The binder described here, a nanobody, covers a patch of [Ribosomal protein bS18]-alanine N-acetyltransferase, a bacterial enzyme that acetylates a ribosomal protein, where a helix lies beside strands of the protein's sheet. Every structure and every gain, loss or null result below was computed, not measured.

Target sequence: MNIRASEETDLARILQIENSVFQNSAWTRAMISDELTLNVDRKTWVIDSNKELVGYCMLRYGPNEVHLVNMAVDPSLQKMGIGKKLLIHFLDNIPKYSSAYLEVKRGNFPAIKLYLNAGFKDISIREGYYPDGEDAIVMCLNK

On the helix, the target offers the greasy side chains F109, I112 and L116, with the polar K113 and N117 among them. The strands contribute K121, D122, I123, S124, I125 and, further along the chain, I137, while R106 sits in a loop. The patch is therefore largely hydrophobic but carries both positive and negative charge. A nanobody reaches such a surface mainly through three variable loops, CDR1, CDR2 and CDR3, held on a conserved framework. Residues are numbered sequentially along each chain.

Starting nanobody: QVQLQESGGGLVQAGGSLRLSCAASGNTDIFGGMGWYRQAPGKEREFVAAILRLGLTIYADSVKGRFTISRDNAKNTVYLQMNSLKPEDTAVYYCASLDGKYWGQGTQVTVSS

Computed backbone of the complex, before any changes:
């Protein structure tokens, strides 16, 4: 498996995974395209398996912090530790003394466990954060 | 090191209740959250409930509304109150730290029909 920076030509495959994983909560084509545009305040890492993109994580940068704003893995491959590989890579590639932040659905324990194992800790809850009314757990990791 | 010890298991009739306890001893400054898991004969271990560092609770769909996880920080103990028990709840129940580093030995829960 190979982790690389995204390219604008990855859009179609990323959208396929995005819609498969998130369905009605998926980001739009325009939102994904905007995240893939080169900019100093954002980065998307992708992971290839057998020359096919199978996962991605999207990051936004601020002063001394980074926000994991979107992450997905092809559903057919989710038991292969791809999410963990993406997390380790992103955490290895942020500046020392940075804080990493994310929000996760309270009911998404597989993702919560993944983030806990990577060193994230719950720091607050945002009630009714998601469109379906579900709470978000805010998690943070300090480098 | 942290040691986890479950207690409170046993035999109970369907529709009955049990309260499991998980006492933690040793250095407790590493508790990022605690959980209960269970393993039925011939099946893989599955998640039951978790309580996170700030006290947020999470439940598997199969137990939501019937089971309640709670914590007593003064006693370093996590509890699982199991109500309306069903035969399919029969399993060995394990408490564990959510980072996966520490596991209890397990306590048997058997629910007869």

The model could not place this starting nanobody on the target with confidence, so its individual contacts could not be read reliably. It served as the first parent sequence, and each variant was compared with the parent sequence of the moment.

The first variant carried the mutation L98R, in CDR3. It was predicted to be deleterious, and the parent sequence was kept. The change replaced a greasy side chain with a long, positively charged one. Neither version was placed confidently, so no contact explains the loss; a charge is, however, generally costly to bury against a hydrophobic surface, which may have contributed.

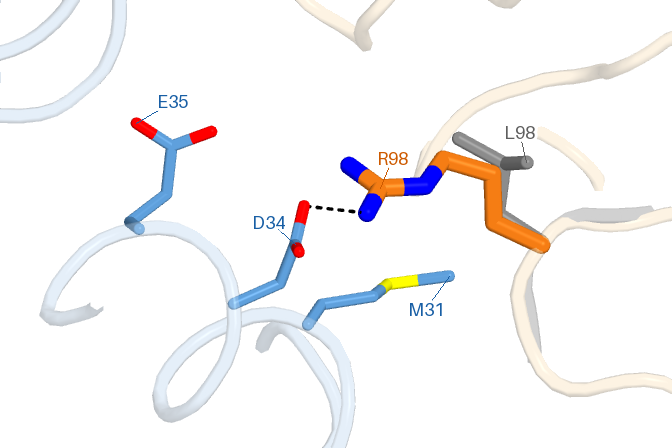
Close-up of L98R, with the old side chain in gray, the new one in orange and the target's M31, D34 and E35 in blue. Each close-up shows one of several predicted models, with close polar atoms joined by dashes; the text follows the consensus of the predictions, so the two can differ.

L56R made the same kind of swap in CDR2. This variant was less likely to bind than the parent sequence, by the model, and was not carried forward. Again the placement was uncertain before and after, leaving no dependable contact to compare. One possible reason is that the mutation gave up a hydrophobic side chain for a charged one.

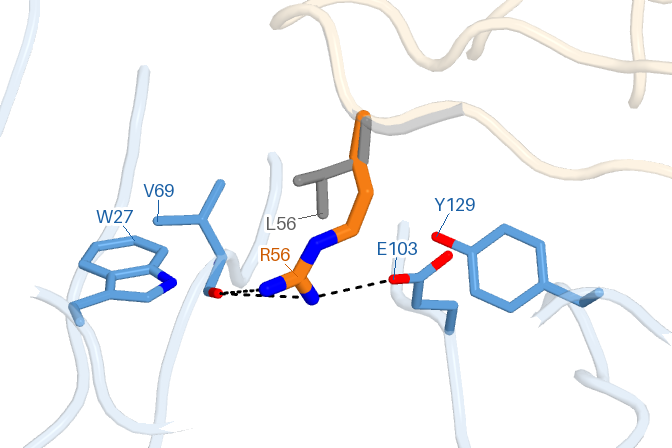
Close-up of L56R, with the target's W27, V69, E103 and Y129 drawn.

The mutation A50V, also in CDR2, added bulk without adding polarity. It underperformed the parent sequence in silico and was dropped. Valine is as greasy as alanine but larger, so crowding is a plausible cause, although without a confident placement of either version this remains a guess.

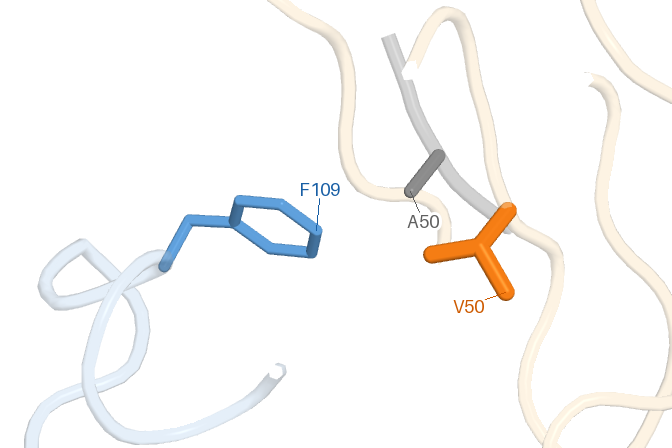
Close-up of A50V beside the target's F109.

R53K exchanged one positively charged CDR2 side chain for another. The variant was predicted to destabilize the complex relative to the parent sequence, which stayed unchanged. Charge was preserved, so its loss cannot be the reason, and the uncertain poses offered no contact that would explain the result.

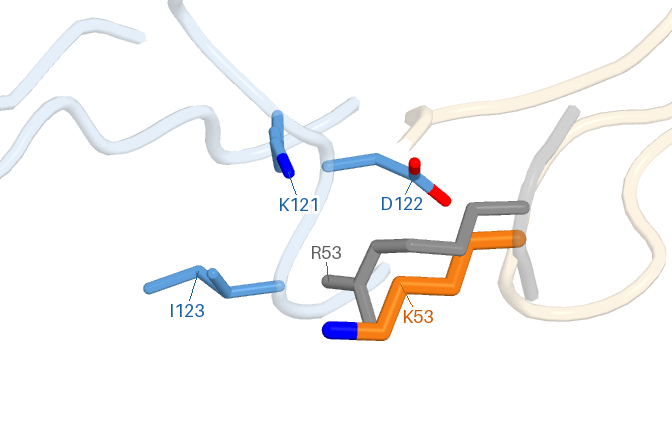
Close-up of R53K near the target's K121, D122 and I123.

At position 56, L56Y replaced leucine with a large aromatic residue. The mutation was predicted to be beneficial, and the variant became the new parent sequence. L56 had shown no reliable contact, whereas Y56 lay against the target's I125. Tyrosine's broad ring probably suited that greasy neighbor, while its hydroxyl could tolerate a partly exposed position.

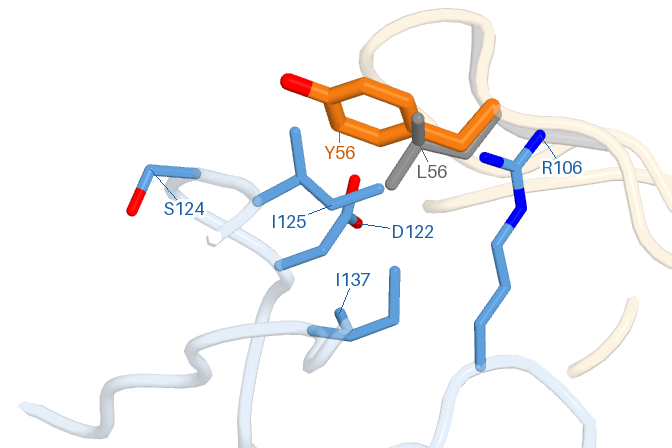
Close-up of L56Y, with the target's R106, D122, S124, I125 and I137 drawn.

Three CDR2 mutations then came together: R53V, L54N and T57E. The combination was predicted to destabilize the complex strongly, and the parent sequence was retained. In that parent, the side chain of R53 hydrogen-bonded to the backbone of the target's D122 and also lay against that residue. L54 used its own backbone to hydrogen-bond to D122 while its side chain covered D122 and I123, and the backbone of T57 hydrogen-bonded to R106. With all three changed, the model lost its confident placement and none of these contacts could be relied on. The variant removed a positive charge near D122, made a greasy side chain polar and introduced a negative charge, but the test cannot say which change did the damage.

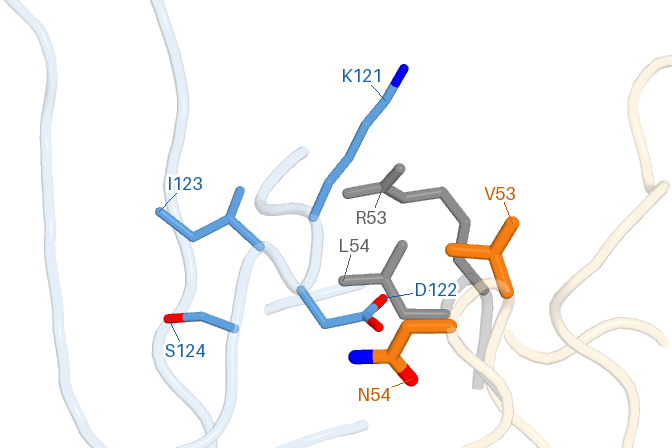
Close-up of R53V and L54N, with the variant laid onto the earlier design's pose and the target's K121, D122, I123 and S124 drawn.

The next variant spread three mutations over three loops: G33N in CDR1, I58Y in CDR2 and L98V in CDR3. Together they outperformed the parent sequence in silico and were carried forward. G33 had made no lasting contact; N33 rested on L116 and hydrogen-bonded to D122. I58 had touched F109, and Y58 kept that contact while its side chain added a hydrogen bond to the backbone of R106. V98 held the contacts L98 had made with F109 and L116 and also met K113. Nearby, L54 gained S124 and I125 and Y56 gained R106, while Y37 lost F109 and L52 lost D122 and I137. The new polar groups probably helped by adding hydrogen bonds without giving up hydrophobic cover, but the gain belongs to the set, not to any one member.

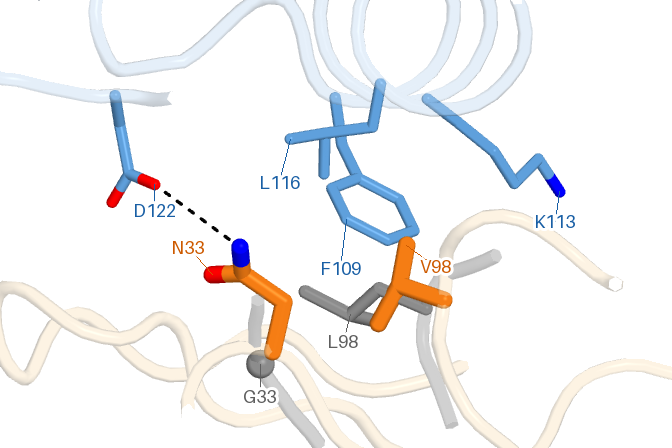
Close-up of L98V and G33N, with the target's F109, K113, L116 and D122 drawn.

V98T tested a side chain of nearly the same size but with a hydroxyl group. The variant was far less likely to bind, by the model, and the parent sequence stood. V98 had nestled against F109, K113 and L116; with T98, the predicted placement was no longer trustworthy. Because the two residues are so similar in size, the added polarity in a mostly greasy setting is the likelier cause.

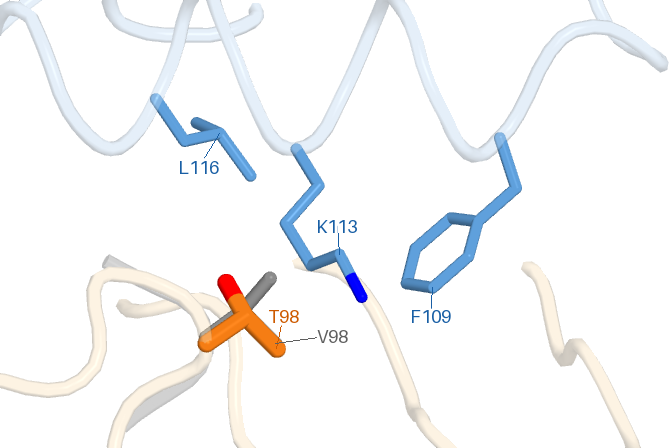
Close-up of V98T, with the variant laid onto the earlier design's pose and the target's F109, K113 and L116 drawn.

The same position was then shortened by V98A. This mutation too was predicted to be strongly deleterious, and it was not kept. In place of valine's contacts with F109, K113 and L116, A98 made only marginal contact with L116 and N117. Other contacts shifted as well: the salt bridge from R53 to D122 disappeared, as did the contact between D99 and L116, while L52 regained D122. Alanine is hydrophobic but small, so it probably left too little side chain to fill the space beside the helix.

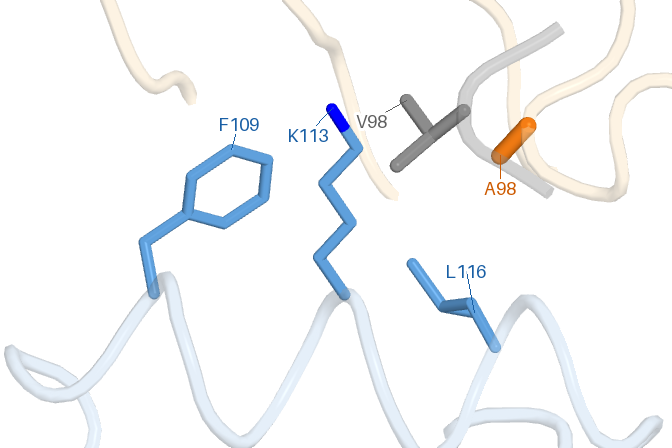
Close-up of V98A, with the target's F109, K113 and L116 drawn.

Y56W enlarged the aromatic side chain at position 56. It was predicted to destabilize the complex by a wide margin, and the parent sequence was kept. Y56 had been in contact with R106, I125 and I137, but W56 left the model without a confident placement. Tryptophan's greater bulk may have been hard to fit there; aromatic character alone was evidently not enough.

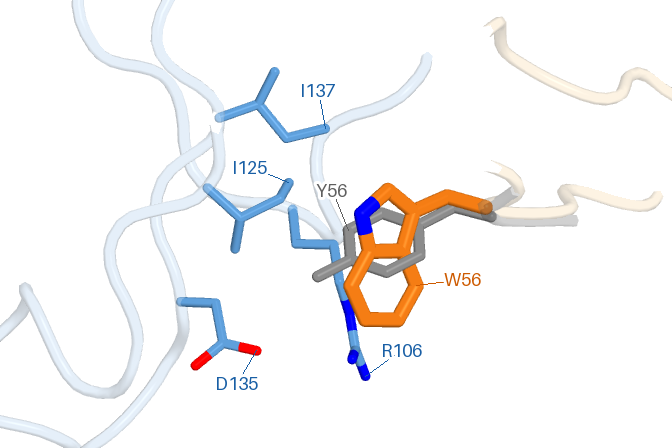
Close-up of Y56W, with the target's R106, I125, D135 and I137 drawn.

R53K was tried again, this time in the improved parent sequence. Here it was predicted to be neutral, and R53 was kept. The arginine had made a hydrogen bond to the backbone of D122, lain against that residue and formed a salt bridge with it. K53 retained the first two interactions but not the salt bridge. The remaining contacts, along with the same positive charge near an acidic residue, may have been sufficient.

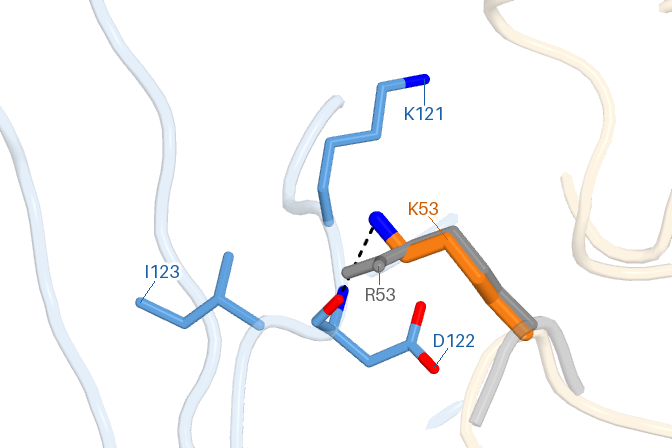
Close-up of R53K in the later parent sequence, with the target's K121, D122 and I123 drawn.

Y56V reduced position 56 to a small, branched hydrophobic residue. The variant was more likely to bind than its parent, by the model, and became the new parent sequence. This happened even though contacts were lost: Y56 had touched R106, I125 and I137, whereas V56 touched only R106. The listed contacts therefore do not explain the improvement, a reminder that a longer contact list does not always mean a better prediction.

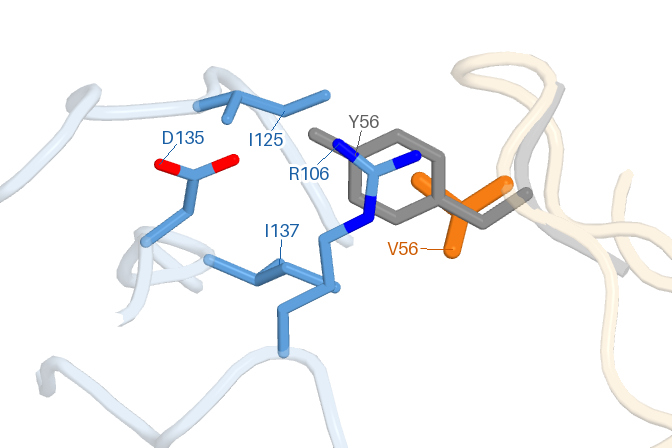
Close-up of Y56V, with the target's R106, I125, D135 and I137 drawn.

Another triple variant combined D29E in CDR1 with D99T and K101E in CDR3. Its predicted standing was about level with that of the parent sequence, which was retained. D29 had made no lasting contact, while E29 formed a salt bridge with K121. D99 had lain against L116 and used its backbone to hydrogen-bond to N117; T99 touched both residues but lost that hydrogen bond. Position 101 made no lasting contact in either form. The new salt bridge may have offset the lost hydrogen bond, though the combined test cannot establish this.

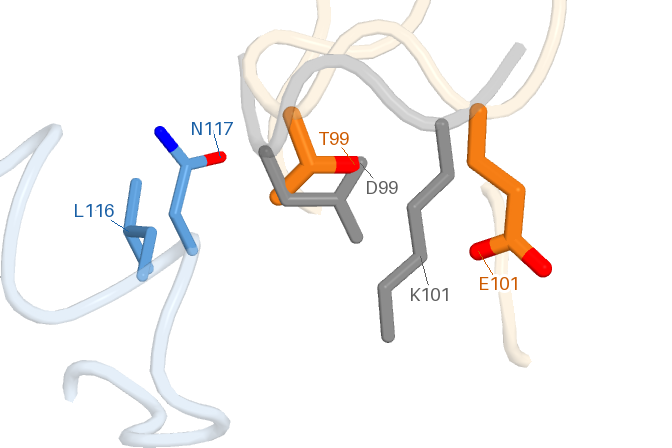
Close-up of D99T and K101E, with the target's L116 and N117 drawn.

L54R placed a positive charge in the middle of CDR2. The variant greatly underperformed the parent sequence in silico and was rejected. L54 had covered D122, I123, S124 and I125, with its backbone hydrogen-bonded to D122. After the mutation, no confident placement remained. Although D122 is acidic, arginine is a poor replacement for a greasy side chain lying against two isoleucines, which probably outweighed any attraction between the charges.

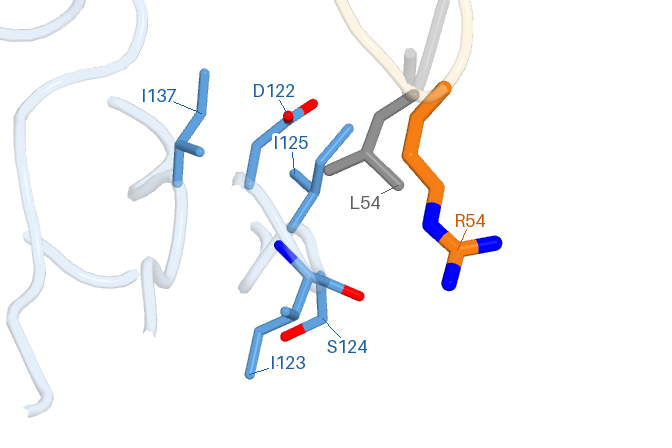
Close-up of L54R, with the variant laid onto the earlier design's pose and the target's D122, I123, S124, I125 and I137 drawn.

D29E was next examined by itself. It was predicted to be neutral, so the parent sequence did not change. The mutation lengthened an acidic side chain without altering its charge, and E29 formed a salt bridge with K121 that D29 had lacked. A salt bridge at an exposed edge often adds little, because both charges must give up water to form it; that may be the case here.

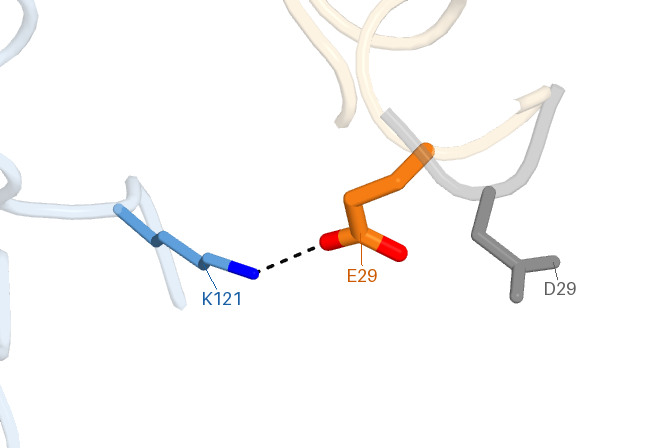
Close-up of D29E beside the target's K121.

Finally, K101E reversed a charge in CDR3. The model ranked the variant about equal to the parent sequence, which was kept. Neither K101 nor E101 made a lasting contact with the target, and that distance probably accounts for the small effect.

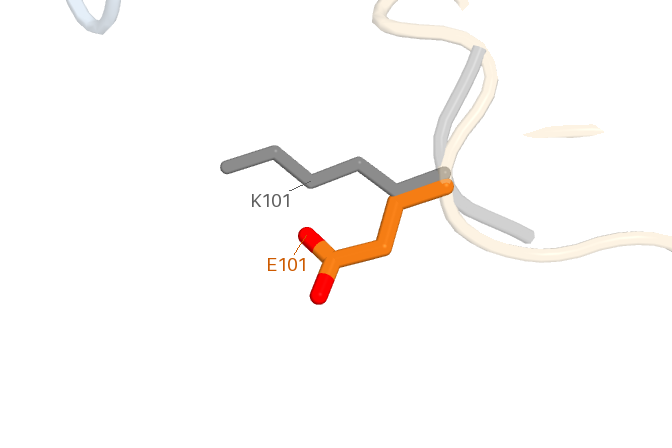
Close-up of K101E, where no target residue is close enough to be drawn.

The overall best design was thus the parent sequence established by Y56V. It differs from the starting nanobody by G33N, L56V, I58Y and L98V, and it was predicted to be far better than that start, with moderate confidence in its modelled interface.

Final nanobody: QVQLQESGGGLVQAGGSLRLSCAASGNTDIFGNMGWYRQAPGKEREFVAAILRLGVTYYADSVKGRFTISRDNAKNTVYLQMNSLKPEDTAVYYCASVDGKYWGQGTQVTVSS

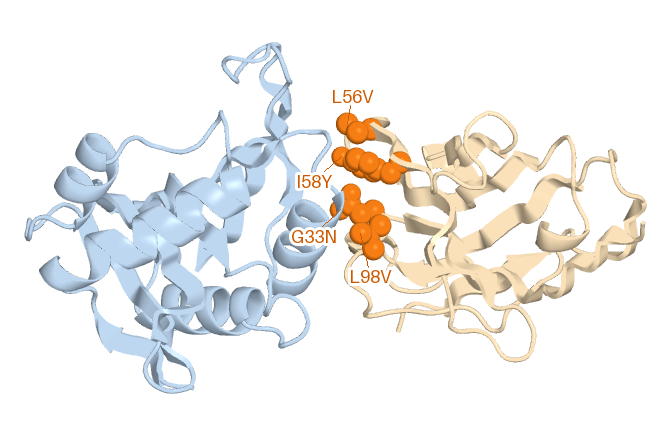
The whole final complex, with the target in pale blue, the binder in pale orange and the side chains that differ from the start as orange spheres.

For this target, the predictions favor a binder that covers the greasy helix and strand while satisfying the polar groups around them. Position 98 needs a hydrophobic side chain of moderate size against F109, K113 and L116: valine served well, while threonine and alanine were predicted to fail badly. Position 54 calls for leucine over I123 and I125, and arginine should be avoided; asparagine also looks doubtful, though it was tested only alongside other mutations. At position 53, a positive charge near D122 is favored, with arginine the safer choice because lysine was neutral in one parent sequence but worse in another. Position 56 favors valine in the final setting and disfavors tryptophan, while arginine did poorly in the starting one. N33 and Y58 offer useful hydrogen bonds to D122 and to the backbone of R106, but their separate value is untested. A50, against F109, is best left small. Positions 29 and 101 appear tolerant, so changes there promise little. Above all, the predictions warn against placing polar or charged side chains where the target presents F109, L116, I123 and I125.